# Shaping a minibinder against a Spirosoma DUF1493 protein

The target was a DUF1493 family protein from Spirosoma, or possibly one domain of it.

Target sequence: MDELFTRLGQQWDETGFFGLLRDQNLRFDLGEQALEILKEIDFSELDQIPKQYISLLWFIPISMEWQGQRLADRTEKSILHQYIKLQSEILNELERILDVP

The site was a largely helical surface bordered by loops, mixing aliphatic, aromatic and charged side chains. The binder was a 91-residue helical miniprotein, initially without a dependable modelled pose on the target.

Starting binder: MSREERKEVLRRAIEVLREAIAAFKREGRVSERAVAGIIIFLPMKFIVLQQRDKIEKLYRYYIENDGDLDVIVELMEELIEGLEEQLEELS

Computed backbone of the complex, before any changes:
């Protein structure tokens, strides 16, 4: 869990998928790495979600929707569709991680 | 998205929040998974980016505190008020 937390946090750094996305630098290879990190997260045996992880997860949906809107004006349709697909996969993993009440 | 579709999405978001508040009050405590779900899911499922300040306020309280029932309910009711204002503007 500590290693996974560190790897997830790195995605927000200036060289990570979410960090670069803030500057509209879309790197699908890094996006796939972020997705694989999310797939490794499993809270199913915990009574509560570790609050430290919430600090890294909470802004993902907001960030991706916000940047997707900015990309829509300046990005090829095929690339935008690929982004939307990645966004959907990431959000599906968040839904699994949070185990909706 | 049509105006009617946006209204229905807002109604559904409000309903989800009200059901969660009712469940918290019935159980006498806050479900931390439900609060985390609200913080993360509401923006992704329900066009509520206009309410991000209220979502952030709920997030900040949740991460920094042990989740007092009355405080969490008050913050969720503030979020409902914001969503109701959006809904009224579309009417």
């Amino acid at each position: 869990m500590d290693e996974l937390f560190t790897r997830l946090g790195q995605q927000w750094d200036e060289t990570g998928f979410f960090g670069l996305l803030r500057d509209q630098n879309l790197r699908f290879d890094l996006g796939e790495q972020a997705l694989e990190i999310l797939k490794e997260i499993d809270f199913s045996e915990l009574d509560q979600i570790p609050k430290q992880y919430i600090s890294l997860l909470w802004f993902i949906p907001i960030s991706m929707e916000w940047q997707g809107q900015r990309l829509a004006d300046r990005t090829e349709k095929s690339i935008l569709h690929q982004y939307i697909k990645l966004q959907s996969e990431i959000l599906n993993e968040l839904e699994r991680i949070l185990d909706v009440p | 998205m049509s105006r009617e579709e946006r209204k229905e999405v807002l109604r559904r978001a409000i309903e989800v929040l009200r059901e969660a508040i009712a469940a918290f009050k019935r159980e006498g405590r806050v479900s931390e998974r439900a609060v985390a779900g609200i913080i993360i899911f509401l923006p992704m499922k329900f066009i509520v980016l206009q309410q991000r300040d209220k979502i952030e306020k709920l997030y900040r309280y949740y991460i920094e505190n042990d989740g007092d029932l009355d405080v969490i309910v008050e913050l969720m009711e503030e979020l409902i008020e914001g969503l109701e204002e959006q809904l009224e503007e579309l009417s």

All structures and binding outcomes here were predicted by computer, not measured. Each mutant was made from, and compared with, the working design, meaning the best so far. Mutations came in threes, so no outcome could be assigned to one alone.

## I39L, K45E and D66N

The first mutant changed I39 and K45 in the binder's second helix and D66 in a loop, none with assignable contacts. Predicted binding was weaker. The pose stayed uncertain, leaving no structural explanation, and the starting design was kept.

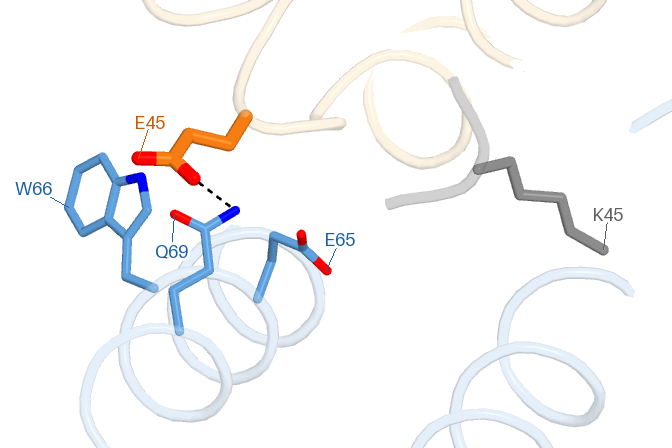
K45E near target E65, W66 and Q69, with the old binder laid onto the new pose, the old side chain gray, the new one orange and target residues blue. Here and below, any dashes link polar atoms that lie close in one sampled model; the description keeps to bonds found in a majority of the models.

## F41Y, L49F and R52K

Binder F41 and L49 lay in the second helix and R52 in the third, again without known partners. Predicted affinity was essentially unchanged. These fairly conservative mutations did not settle the pose and were dropped.

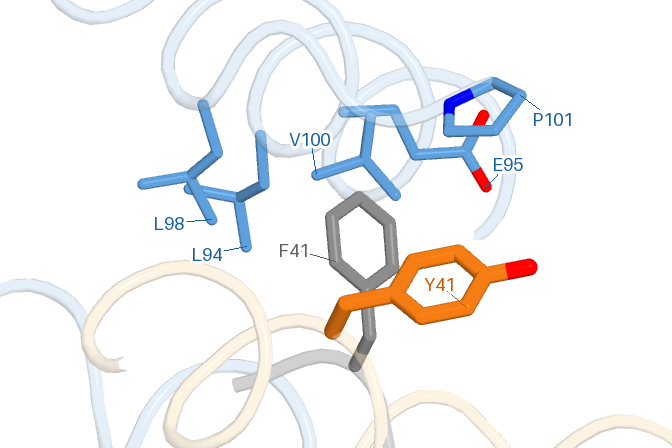
F41Y with target L94, E95, L98, V100 and P101.

## A34S, A36Q and Y62E

Two second-helix alanines became polar and a third-helix tyrosine became acidic; none had established contacts. The mutant underperformed in silico and was discarded. With both poses uncertain, the cause remained open.

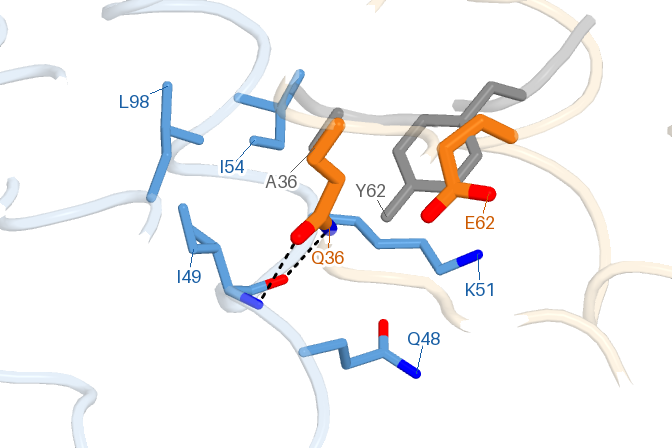
A36Q and Y62E with target Q48, I49, K51, I54 and L98.

## R29E, F46H and E74S

Binder R29 sat in a loop, F46 in the second helix and E74 in the fourth, all still without defined partners. This mutant outperformed the starting design in silico and became the working design.

A credible pose emerged, with binder H46 lying against target E65 and hydrogen-bonding to it. That bond may have helped, although E29 and S74, which made no consistent target contact, could have acted indirectly.

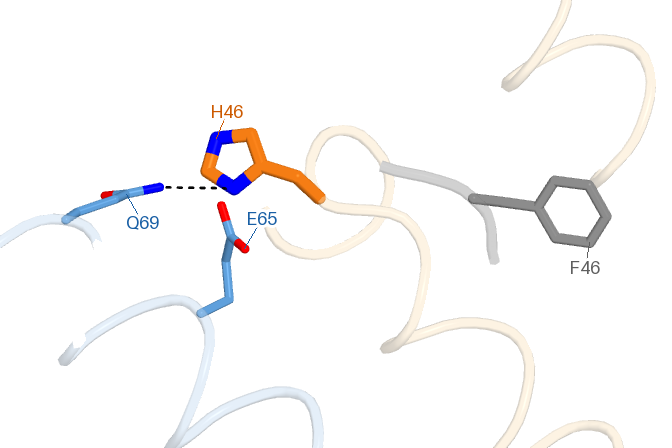
F46H near target E65 and Q69, with the old binder laid onto the new pose.

## A36V, I40V and I63Q

Binder A36 rested against target I49 and I54, I40 against target W58 and L98, and third-helix I63 against target K51. The set was computed to be unfavorable and was rejected.

The pose became unreliable. Valine may have crowded position 36 while underfilling the space at 40, and glutamine made position 63 more polar.

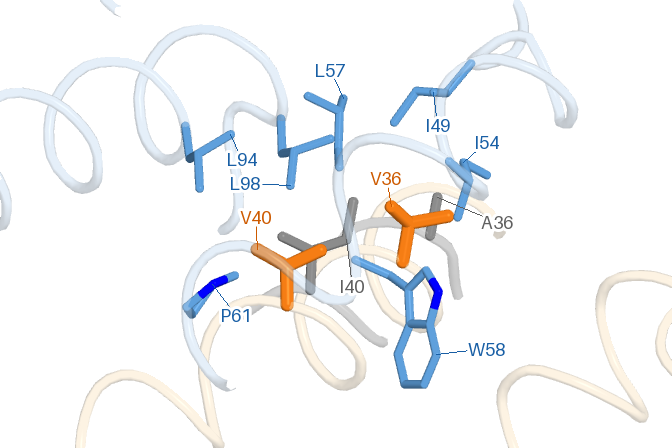
I40V and A36V with target I49, I54, L57, W58, P61, L94 and L98.

## M44Y, E56M and Y62D

Binder M44 reached target P61, L94 and E95, and E56 touched target W58. Binder Y62 lay along target K51 and I54, its backbone hydrogen-bonded to K51. Predicted affinity was far lower, so the working design stood.

No trustworthy pose remained. Aspartate could still offer a backbone bond but lacked tyrosine's broad surface, while a rigid ring at 44 may have fitted less readily than flexible methionine.

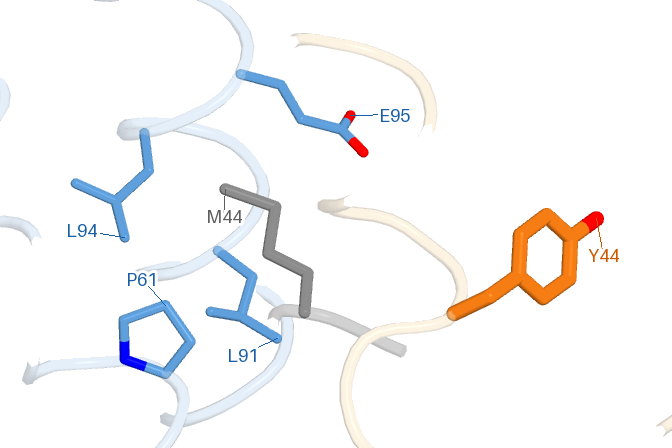
M44Y with target P61, L91, L94 and E95, the mutant laid onto the earlier design's pose.

## A36L, P43D and N65H

Binder A36 adjoined target I49 and I54, P43 touched target I62, and the backbone of loop residue N65 bonded to target K51. The mutations were predicted to diminish binding sharply and were abandoned.

The model could no longer place the binder reliably. Leucine may have been too bulky at 36, and aspartate would have put a charge beside the target's nonpolar I62.

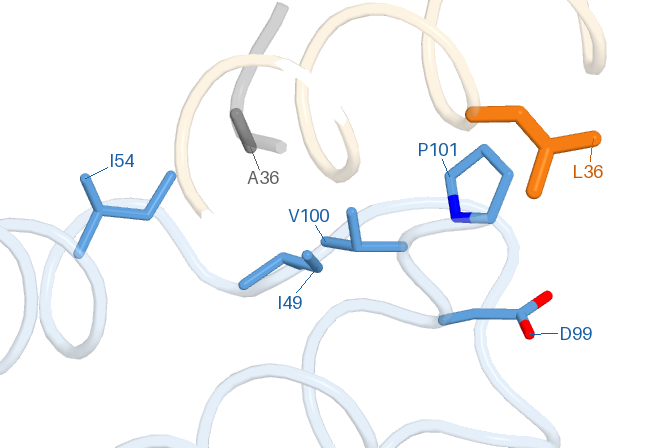
A36L with target I49, I54, D99, V100 and P101, the mutant laid onto the earlier design's pose.

## R33I, A36V and I63E

Binder R33 hydrogen-bonded to the backbone of target F43 and L46 and leaned on I49. Binder A36 met target I49 and I54, and I63 met K51. Predicted binding was much weaker, and nothing was carried forward.

The pose was again uncertain. Isoleucine's side chain could not donate arginine's hydrogen bonds, and any attraction between binder E63 and target K51 was apparently insufficient to compensate.

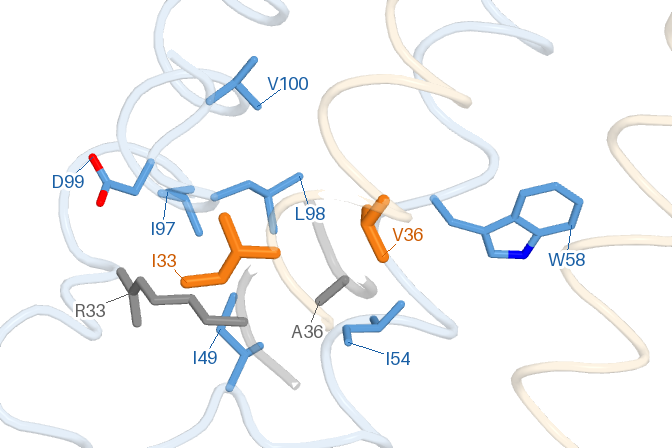
R33I and A36V with target I49, I54, W58, L98 and D99.

## F41L, Y62A and I63Q

Binder F41 contacted target V100, Y62 covered target K51 and I54, and I63 also touched K51. The mutant underperformed severely in silico and was set aside.

It had no dependable pose. Removing two aromatic rings and an isoleucine probably stripped nonpolar surface from separate parts of the interface.

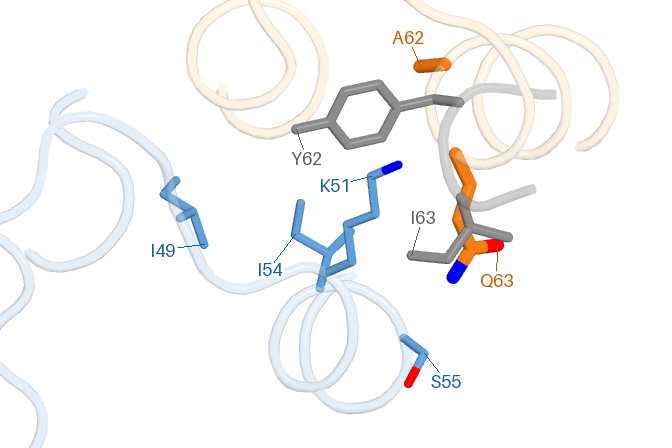
Y62A and I63Q with target I49, K51, I54 and S55.

## I40F, H46A and N65H

Binder I40 sat against target W58 and L98, H46 bonded to target E65, and the N65 backbone bonded to target K51. Predicted affinity was lower, leaving the working design in place.

The binder's placement became doubtful. Phenylalanine may have been the wrong shape for position 40, though the changes at 46 and 65 could also have contributed.

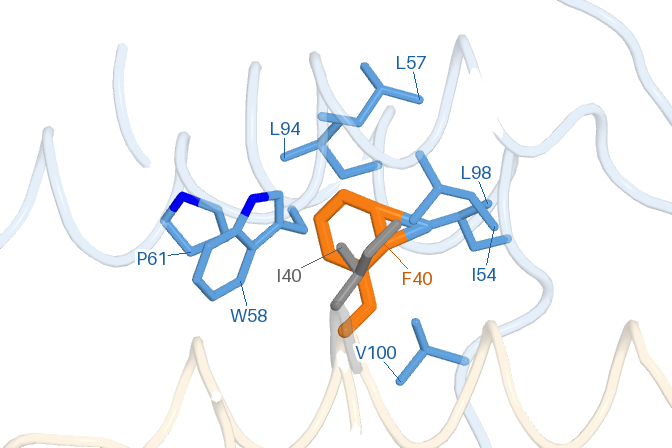
I40F with target I54, L57, W58, P61, L94, L98 and V100.

## E32D, H46A and I63M

Binder E32, in the second helix, touched target Q48, while H46 bonded to target E65 and I63 touched K51. Predicted binding was about the same, and the mutant was not adopted.

Binder D32 gained a hydrogen bond to target Q48, and M63 reached I54 as well as K51. Binder A46 still touched target E65 without bonding to it, and M44 lost target L94. Gains may have offset losses, but the histidine's bond was evidently not essential to the pose.

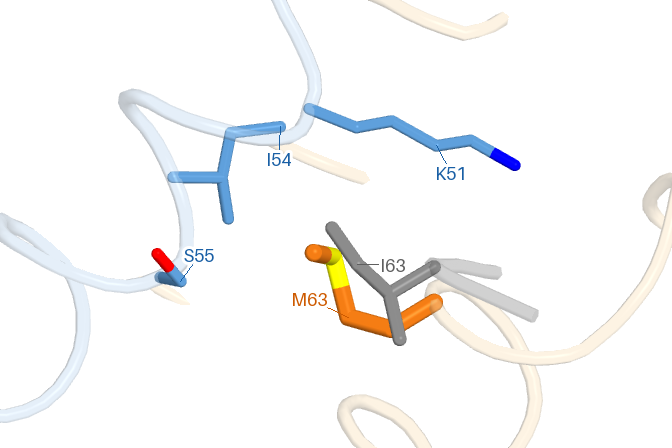
I63M with target K51, I54 and S55.

## R33K, P43Q and I47R

Binder R33 held the backbone of target F43 and L46 and touched I49, P43 met target I62, and second-helix I47 had no persistent partner. These mutations were predicted to boost binding greatly, and the mutant became the working design.

Binder R47 formed a salt bridge with target E65. Binder Q43 hydrogen-bonded to the backbone of target W58 and lay against W58, P61 and I62. Binder K33 exchanged the backbone bonds for a salt bridge with target D99, touching I49 and L98. Elsewhere, binder E32 paired with target K51, V16 reached P101, and I40 reached L94.

Complementary charges probably helped, as may the removal of proline, which lacks the backbone NH that a helix normally uses.

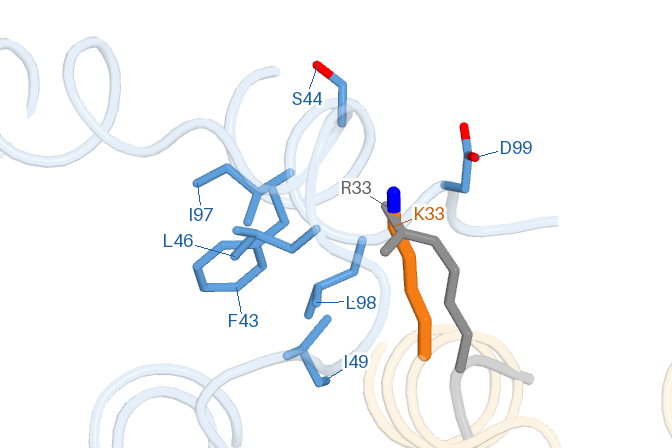
R33K with target F43, S44, L46, I49, I97, L98 and D99.

## G37W, I38W and Q43G

Binder G37 grazed target L98, V100 and P101, I38 brushed P101, and Q43 engaged target W58, P61 and I62. The combination was computed to be highly unfavorable and was rejected.

No reliable pose survived. Two tryptophans may have overfilled the space beside the target's terminal loop, while glycine removed the side chain at 43 and probably loosened the helix.

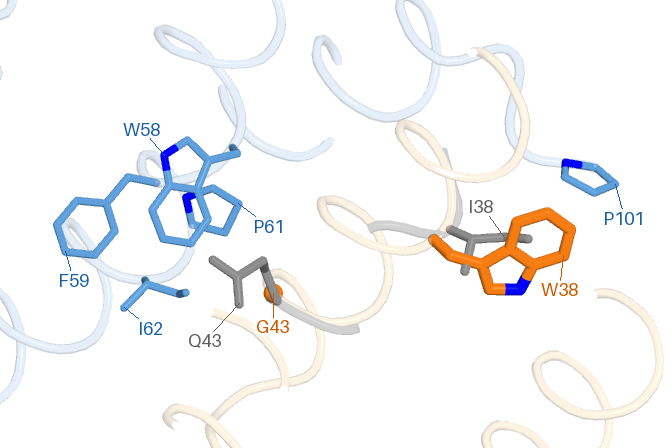
Q43G and I38W with target W58, F59, P61, I62 and P101.

## A36V, Q43I and M44H

Binder A36 now touched target I54 and L98, Q43 bonded to the W58 backbone, and M44 contacted target P61, L91 and E95. Predicted affinity was much lower, and the working design was retained.

The pose lost its definition. Isoleucine could not replace glutamine's hydrogen bond, histidine brought a polar ring to a mostly nonpolar patch, and valine again enlarged position 36.

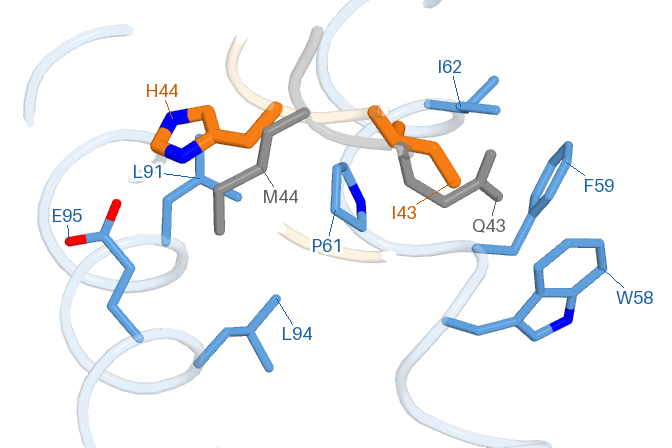
M44H and Q43I with target W58, F59, P61, I62, L91, L94 and E95, the mutant laid onto the earlier design's pose.

## R12M, Y59M and D66Y

Binder R12, in the first helix, only skimmed target P101, as D66 did target K51. Third-helix Y59 spread across target I54, S55 and W58. Predicted binding was far weaker, so these mutations were dropped.

The model gave no convincing placement. Loss of the Y59 ring was a plausible cause, since the other two residues had scarcely met the target.

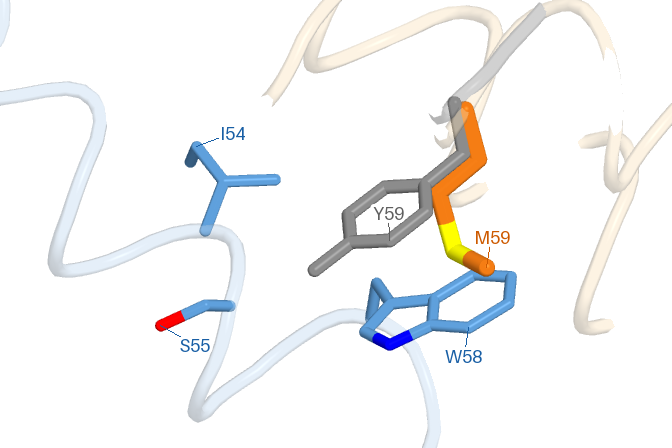
Y59M with target I54, S55 and W58, the mutant laid onto the earlier design's pose.

## E32D, I40M and H46F

Binder E32 formed a salt bridge with target K51, and I40 touched target W58, L94, L98 and V100. Binder H46 met target I62 and bonded to E65. The mutant outperformed the working design in silico and replaced it.

Binder M40 kept isoleucine's partners and added target L57 and P61, suggesting that a flexible, unbranched chain filled this hollow better. The restored F46 lay against target I62, E65 and W66; with R47 pairing with E65, the histidine's bond may have been expendable.

Binder D32 left target K51 to touch Q48 and bond to the I49 backbone. Binder K33 traded target D99 for the backbone of F43 and L46. Contacts from binder A36 to target I54 and binder I39 to target W58 disappeared.

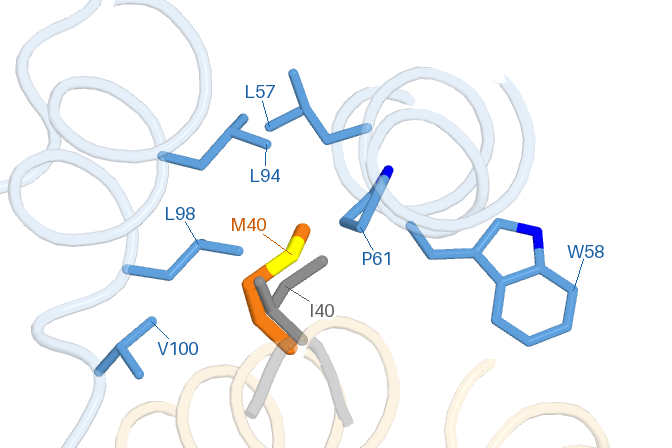
I40M with target L57, W58, P61, L94, L98 and V100.

## The resulting design

That last mutant was the best overall, with a confidently modelled interface and far stronger predicted binding than the start. It carried R29E, E32D, R33K, I40M, P43Q, I47R and E74S.

Final binder: MSREERKEVLRRAIEVLREAIAAFKREGEVSDKAVAGIIMFLQMKFRVLQQRDKIEKLYRYYIENDGDLDVIVSLMEELIEGLEEQLEELS

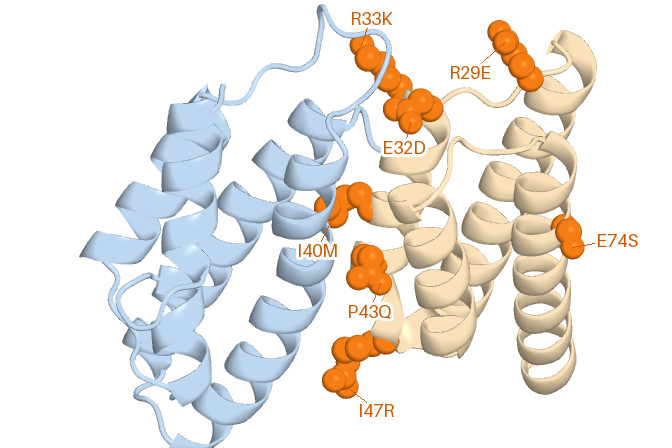
The whole final complex, with the target pale blue, the binder pale orange and side chains differing from the start as orange spheres.

## What this target wants from a binder

The predictions favored a flexible nonpolar core, with binder M40 and M44 covering the target surface formed by L57, W58, P61, L91, L94 and L98. Aromatic residues surrounded it: binder F41 at target V100 and P101, F46 at I62 and W66, Y59 at I54 and W58, and Y62 at K51 and I54. Position 63 accepted isoleucine or methionine.

The favored polar groups had specific partners. Binder R47 paired with target E65, Q43 bonded to the W58 backbone, and K33 and D32 gripped the backbone of the target's F43–I49 loop. The binder's backbone at 62 and 65 held target K51.

The predictions argued against enlarging A36, putting tryptophans at 37 and 38, introducing rings at 40 or 44, removing the tyrosines at 59 and 62, or making 63 polar. Aspartate, glycine and isoleucine at 43 also appeared only in poorer mutants. Because these mutations were always tested in groups, each remains a warning rather than an isolated effect.